# Nanobody design against a Bacteroidota nucleotidyltransferase domain

The starting design is a nanobody that sits on a largely helical face of a nucleotidyltransferase domain-containing protein from Bacteroidota. All structures and effects on binding described here are computed, and none has been tested experimentally.

Target sequence: MIELKPYHKAIQEICKSQGVKRLELFGSYARNDFKKDSDMDFLVEFDLKQSGIFDRYLALLEALEKIFRKKVDLVEISSIKNPILLKSVSQDRKTVYEA

Starting nanobody: EVQLQASGGGLVQAGGSLRLSCAASGRTSDILNVAWFRQAPGKEREFVTAILWRGDITSYTDSVKGRFTISRDNAKNTVYLEMNSLKPEDTAVYYCATRVKFSGGKVSDLYAYDYWGQGTQVTVSS

Here is the predicted structure of the unmutated complex.
């Protein structure tokens, strides 16, 4: 199980600054079955009352890769169209940040 | 280092369509996003649209929403701009550009972009 507590302050700062409502870990890191070269999978929900979601997404992505020193796959919640993917994400999520 | 090759421009009548391509080569794994900018004669280069390299989020300037569509084919390292319902005011040289380093600039800020392709001319006759 990846330990998130050492990263809590940095995650809180970037999520607050980028208007994140919710950030969740999913996939192999949430299930604790990741391999050395596995990407970290995050699901993000942004506050849509604020503009600039494109740049906020990039800022969050860069920050997460810097924080964890790993390749990050950052999925924005409204982009999930595949019902099989949606079900999988729902089953294996671990909350990382909530506003 | 990233190299960009824009193509697909041409002459078209108002109401017509064109598809532009921006093929990327070099260190393409470093790309954060691709954008299209355009420059009409005597005007400043302006933002048209952008797409993330590894995501589905897009951005469009208001004047092209509903008429232009940006898409990506990562197997070919190529971004496309489908331009429909073209108007004479869309006449410009179109440039693709990439950011490979996030410096906090906006997607529409042309000075935030690290690599630029050569332009391709789009001319819309009335």
């Amino acid at each position: 199980m990846i330990e998130l507590k050492p990263y809590h302050k940095a995650i809180q700062e970037i999520c607050k600054s980028q208007g994140v409502k919710r950030l969740e870990l999913f996939g192999s890191y949430a299930r604790n079955d990741f391999k050395k070269d596995s990407d970290m999978d995050f699901l993000v929900e942004f506050d849509l009352k604020q503009s600039g979601i494109f740049d906020r997404y990039l800022a969050l992505l860069e920050a997460l890769e810097k924080i964890f020193r790993k390749k990050v796959d950052l999925v924005e919640i409204s982009s999930i169209k595949n019902p099989i993917l949606l079900k999988s994400v729902s089953q294996d999520r671990k909350t990382v940040y909530e506003a | 280092e990233v190299q960009l090759q824009a193509s697909g421009g041409g002459l078209v009548q108002a109401g017509g369509s064109l598809r532009l391509s921006c093929a990327a080569s070099g260190r393409t794994s470093d790309i954060l996003n691709v954008a299209w900018f355009r420059q009409a004669p005597g005007k400043e280069r302006e933002f048209v649209t952008a797409i993330l390299w590894r995501g589905d989020i897009t951005s469009y300037t208001d004047s092209v929403k509903g008429r232009f569509t940006i898409s990506r084919d990562n197997a070919k390292n190529t971004v496309y701009l489908e331009m429909n319902s073209l108007k004479p005011e869309d006449t410009a040289v179109y440039y693709c550009a990439t950011r490979v380093k996030f410096s906090g600039g906006k997607v529409s800020d042309l000075y935030a972009y690290d690599y630029w392709g050569q332009g391709t001319q789009v001319t819309v006759s009335s």

Residues are numbered sequentially along each chain, without an antibody numbering scheme. The target's Phe54 is surrounded by the binder's Asn33 from CDR1, Ala50, Leu52 and Ile57 from CDR2, and Val107 from CDR3. Binder Leu52 also meets target Tyr57 and Leu58, while binder Phe102 lies against target Leu58, Ala59 and Glu62. Salt bridges join binder Arg54 to target Glu65 and binder Arg99 to target Asp55.

Each mutant is compared with the parent sequence, meaning the best design at that point. Mutations always refer to the binder.

## L32Y and T58Y

Together, L32Y in CDR1 and T58Y in CDR2 are predicted to weaken binding. Binder Tyr32 rests against target Leu58, which the leucine only grazed, while binder Tyr58 stays as peripheral to target Phe54 as the threonine was. The added contact does not explain the decline, and the parent sequence stays.

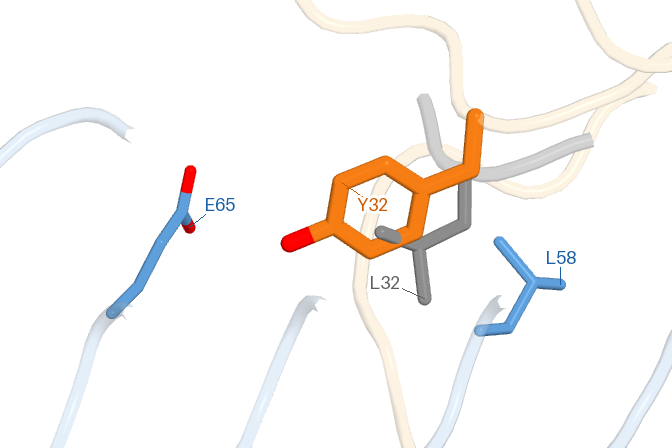
L32Y near target Leu58 and Glu65, with the old side chain in gray, the new one in orange and target residues in blue. In every panel, a dashed line is a polar contact in that particular model; the text goes by what most predictions agree on, which may be fewer bonds.

## A50V and R54Y

The CDR2 pair A50V and R54Y is computed to be highly unfavorable, and the mutant has no reliable placement on the target. Valine may crowd target Phe54 where alanine fitted, and tyrosine cannot reproduce the arginine's salt bridge to target Glu65. Either could be responsible, and neither is kept.

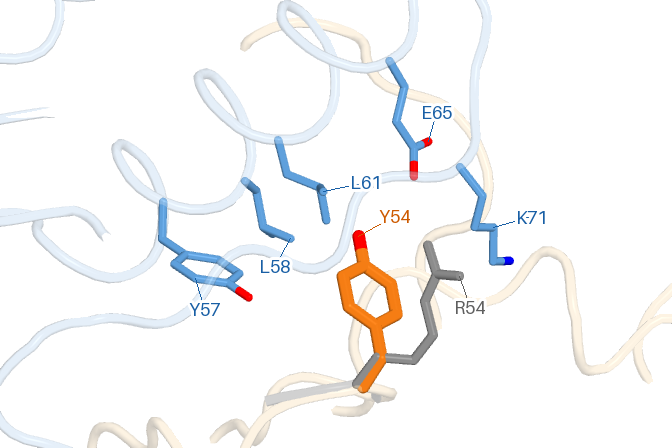
R54Y, with the mutant laid onto the earlier design's pose, beside target Tyr57, Leu58, Leu61, Glu65 and Lys71.

## L32W and I57S

With L32W and I57S, the nanobody is far less likely to bind, by the model, and its pose is uncertain. Binder Ile57 covered target Phe54, Tyr57 and Glu76, a surface that a small, polar serine would probably leave exposed. The bulky tryptophan may add to the problem. Both mutations are dropped.

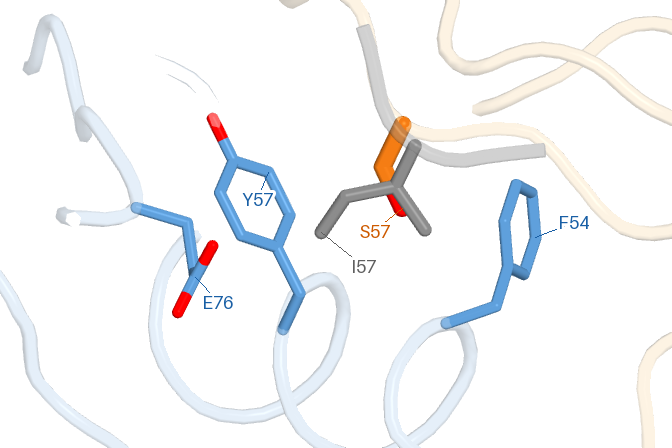
I57S beside target Phe54, Tyr57 and Glu76.

## L32I

On its own, L32I is expected to enhance affinity. Moving the side chain's branch closer to the backbone turns a glancing contact with target Leu58 into hydrophobic packing. Binder Phe102 trades target Ala59 for Leu61, and binder Lys106 settles against target Asp55.

The salt bridges from binder Arg54 and Arg99 both disappear, suggesting that a better nonpolar fit can outweigh these charge pairs. This mutant becomes the parent sequence.

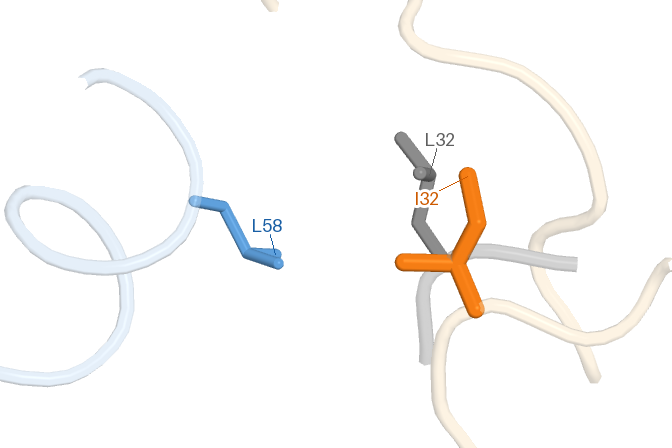
L32I beside target Leu58.

## I32L and D56G

Combining the reversion I32L with D56G in CDR2 is predicted to be harmful. Binder Leu32 draws away from target Leu58, and the Leu61 and Asp55 contacts that came with isoleucine vanish, although binder Arg99 regains its salt bridge. Glycine, like aspartate, only skims target Ser79. The reversion plausibly accounts for the loss, and the parent sequence keeps Ile32.

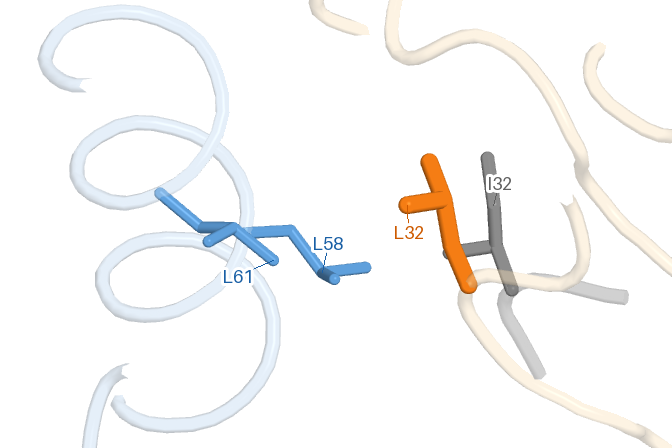
I32L beside target Leu58 and Leu61.

## L52W

The single CDR2 mutation L52W is expected to reduce affinity sharply, leaving no dependable model of the complex. Binder Leu52 fits among target Phe54, Tyr57 and Leu58, in the middle of the hydrophobic patch. A rigid indole ring is probably too large for that space, so leucine stays.

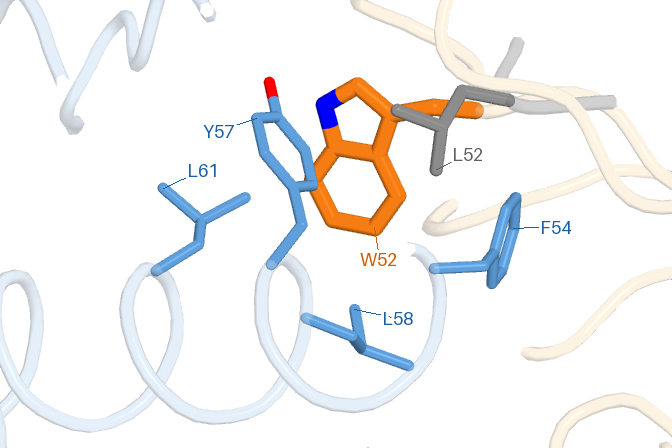
L52W among target Phe54, Tyr57, Leu58 and Leu61.

## L52A and T58V

L52A with T58V is predicted to be harmless, though no improvement. Binder Ala52 still touches target Phe54 but no longer reaches Tyr57 or Leu58, and binder Val58 remains at the margin. Both original salt bridges return, perhaps offsetting the lost packing. Position 52 appears to tolerate shrinking better than enlargement. The parent sequence is unchanged.

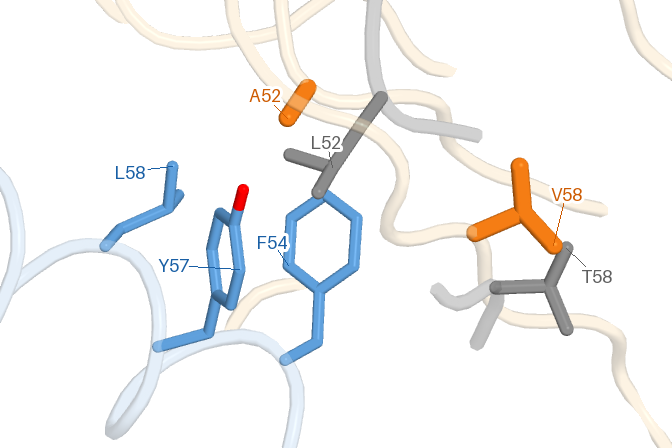
L52A and T58V near target Phe54, Tyr57 and Leu58.

## R54Q and S59R

The model makes binding less likely with R54Q and S59R, both in CDR2. Glutamine removes a positive charge near target Lys71 and lightly brushes target Tyr57. Binder Arg59 keeps the serine's contact with target Phe54 and adds a salt bridge to target Asp55. These changes look beneficial, so the contacts leave the result unexplained. The pair is not adopted.

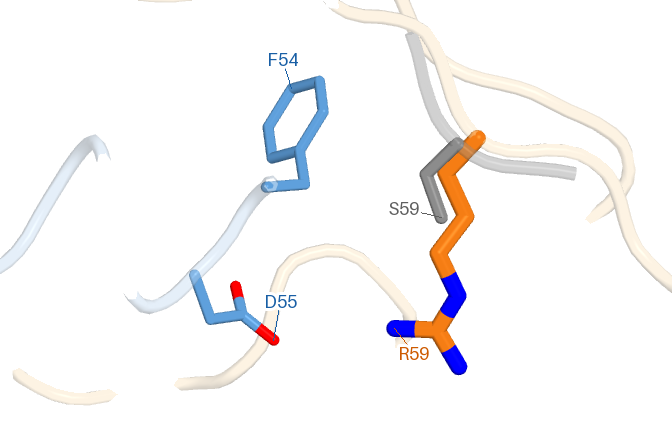
S59R beside target Phe54 and Asp55.

## D56G and R99F

Pairing D56G with R99F in CDR3 leaves predicted binding about the same. Binder Phe99 lies against target Leu58, which arginine hardly reached, and binder Gly56 passes loosely by target Glu76, Ser78 and Ser79.

The nanobody shifts, gaining a salt bridge from its Asp30 to target Lys71 and a hydrogen bond from its Gly104 backbone to target Glu62. However, binder Ile32 and Leu52 leave target Leu58. Gains and losses seem to cancel, and the parent sequence stands.

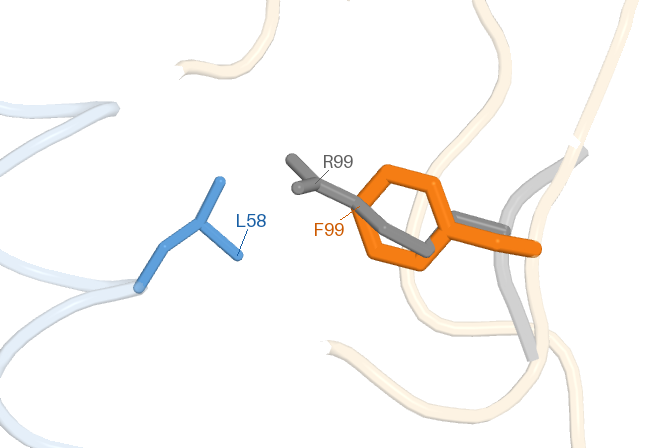
R99F beside target Leu58, with the old binder laid onto the new pose.

## T58I

T58I alone is computed to be neutral. Isoleucine, like threonine, makes only a faint contact with target Phe54, so the extra hydrophobic surface apparently has little to cover. Threonine is retained.

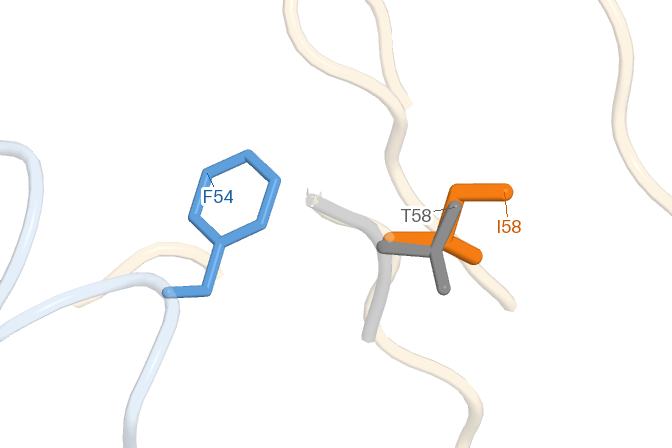
T58I near target Phe54.

## N33M and R54W

N33M in CDR1 and R54W in CDR2 are together predicted to weaken binding greatly. Methionine extends the asparagine's contact with target Phe54 to Leu58. The pose shifts, and position 54, previously near target Lys71, now forms backbone hydrogen bonds with target Glu76 and Ser79.

Meanwhile, binder Ile32 and Leu52 lose target Leu58, and binder Ile57 loses target Tyr57. The new bonds may be a poor exchange for that packing, and the mutant is set aside.

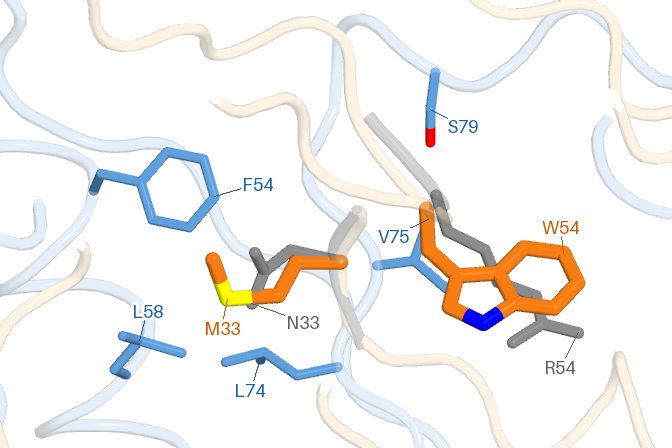
R54W and N33M near target Phe54, Leu58, Leu74, Val75 and Ser79, with the old binder laid onto the new pose.

## N33L and T58L

The combination of N33L and T58L is computed to be unfavorable. Binder Leu33 reaches target Leu58 as well as Phe54, but binder Ile32 and Leu52 lose their hold on that leucine. The binder's new Leu58 hardly meets target Phe54. As with methionine, a larger nonpolar residue at position 33 may simply displace its neighbors. The parent sequence keeps asparagine and threonine.

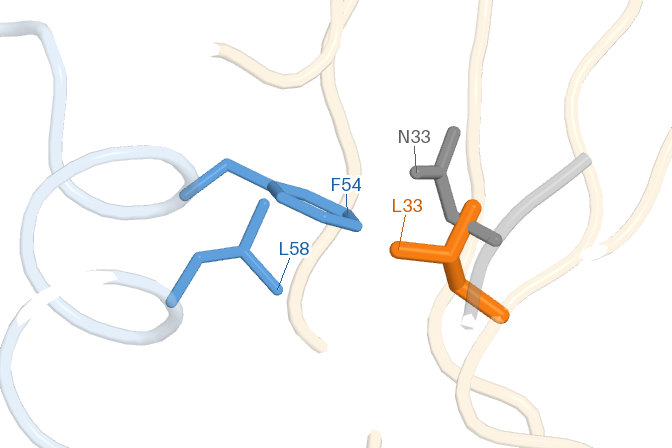
N33L beside target Phe54 and Leu58.

## I51F and T58F

Introducing I51F and T58F into CDR2 is expected to reduce affinity substantially. Both positions only graze target Phe54 before and after, so the contacts offer no explanation. Position 51 usually points into a nanobody's core, where a ring might disturb the loop's support. Neither mutation is carried forward.

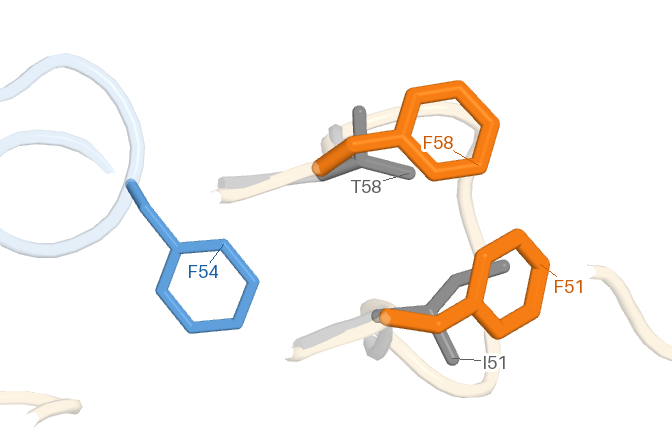
T58F and I51F near target Phe54.

## D56V and F102L

D56V in CDR2 with F102L in CDR3 is predicted to strengthen binding greatly. Valine sits against target Ser79, which aspartate scarcely touched, and removes a negative charge from the vicinity of target Glu76. Leucine preserves the phenylalanine's contacts with target Leu61 and Glu62 using less bulk.

Binder Arg99 now lies on target Leu58, while binder Ile32 and Leu52 release it, and the binder's Gly104 backbone hydrogen-bonds to target Glu62. CDR3 may be seating more closely, but the two mutations' contributions cannot be separated. Both enter the parent sequence.

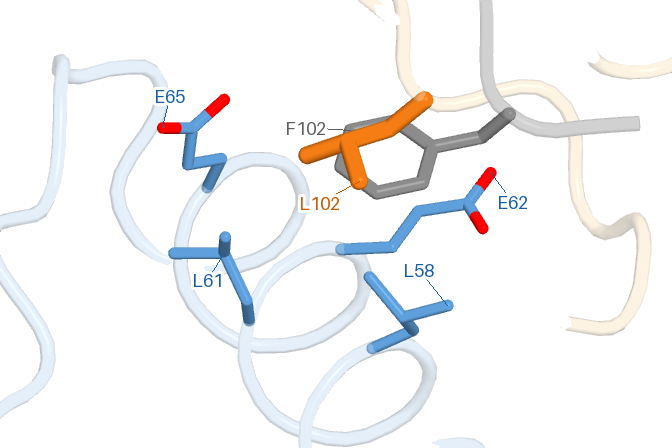
F102L beside target Leu58, Leu61, Glu62 and Glu65.

## L102R and K106N

Changing CDR3 by L102R and K106N is predicted to be harmful. Binder Arg102 leaves target Leu61 and Glu62 to form a salt bridge with Glu65, which also brings it near the like charge of target Lys71. Binder Asn106 touches target Asp55 as lysine did, but without the complementary charge. The new salt bridge apparently fails to compensate, and the parent sequence is kept.

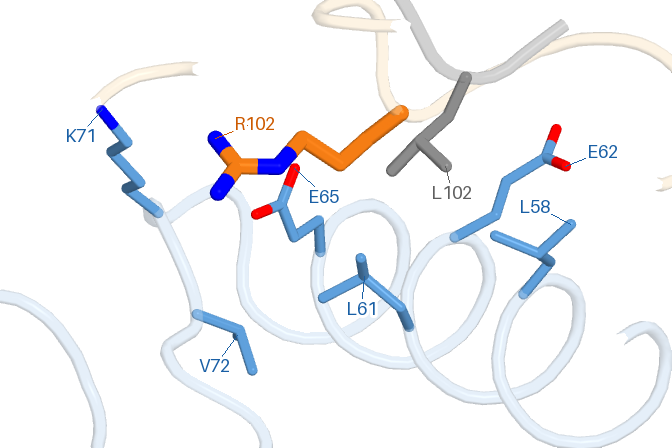
L102R near target Leu58, Leu61, Glu62, Glu65, Lys71 and Val72.

## L52I and I57V

A mutant carrying L52I and I57V is less likely to bind, by the model. Binder Ile52 retains the leucine's contacts with target Phe54 and Tyr57. The shorter Val57 still meets target Ile53, Phe54 and Glu76 but falls short of Tyr57, and binder Arg99 loses target Leu58. Thinner coverage of the hydrophobic patch is a plausible cause, and both mutations are discarded.

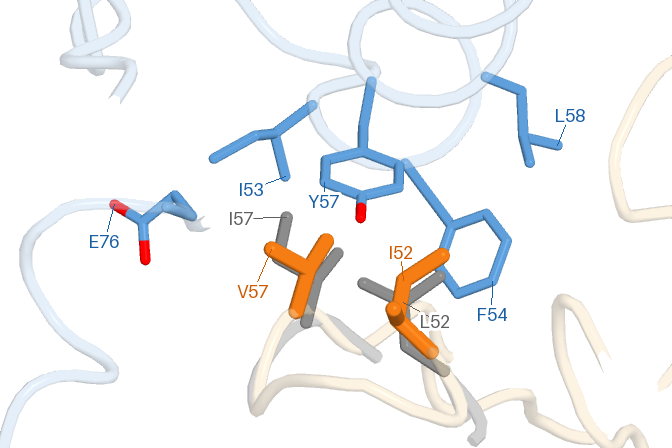
I57V and L52I beside target Ile53, Phe54, Tyr57, Leu58 and Glu76.

## V56A and L102N

V56A together with L102N is expected to reduce affinity. Binder Ala56 exchanges packing on target Ser79 for backbone hydrogen bonds to Glu76 and Ser78. Binder Asn102 stays against target Leu61 and Glu62, reaches Glu65 and hydrogen-bonds to the Leu61 backbone.

However, binder Ile57 loses target Tyr57, and binder Gly104 loses its bond to target Glu62. The new polar contacts may not repay the cost of shedding water, and the parent sequence stays.

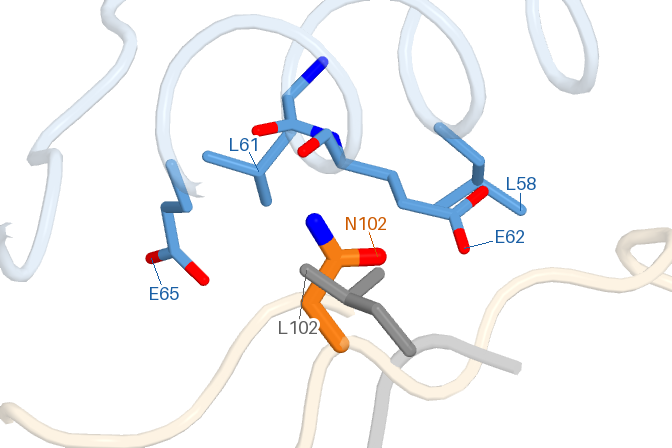
L102N beside target Leu58, Leu61, Glu62 and Glu65.

## The resulting design

The best design carries L32I, D56V and F102L. It is far more likely to bind than the starting nanobody, by the model, and its interface is predicted with confidence.

Final nanobody: EVQLQASGGGLVQAGGSLRLSCAASGRTSDIINVAWFRQAPGKEREFVTAILWRGVITSYTDSVKGRFTISRDNAKNTVYLEMNSLKPEDTAVYYCATRVKLSGGKVSDLYAYDYWGQGTQVTVSS

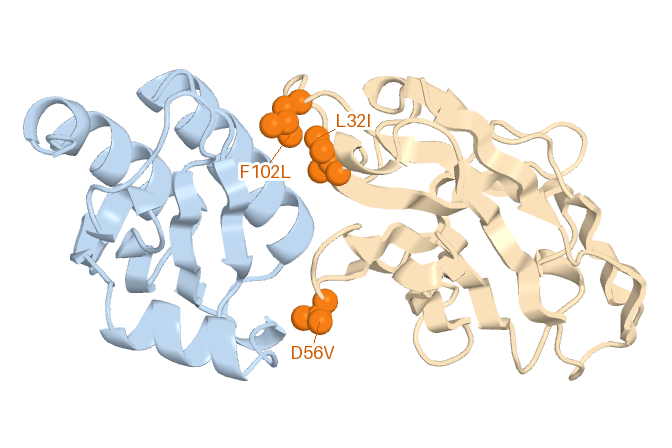
The final complex, with the target in pale blue, the binder in pale orange and side chains that differ from the start as orange spheres.

## What this target wants from a binder

The predictions favor close coverage of target Phe54 and its neighbors by small to medium side chains. Binder Asn33, Ala50, Leu52, Ile57, Ser59 and Val107 provide it. Isoleucine suits position 57, where it spans target Ile53, Phe54, Tyr57 and Glu76, while position 52 appears to accept alanine but not tryptophan. Isoleucine is preferred at position 32, although its contact with target Leu58 does not persist in the final design.

Around that center, the model favors the aliphatic pair of binder Val56, against target Ser79, and Leu102, against target Leu61 and Glu62. Binder Arg99 covers target Leu58, and binder Lys106 meets target Asp55. The backbones of binder Gly104 and Val107 hydrogen-bond to target Glu62 and Asp55, respectively.

The predictions discourage aromatic bulk in CDR2, larger nonpolar residues at position 33, shorter ones at 57, polar ones at 102 and replacement of binder Arg54, though most of this evidence comes from paired mutations. Added salt bridges and hydrogen bonds do not reliably improve predicted binding, so the fit over the hydrophobic patch deserves priority.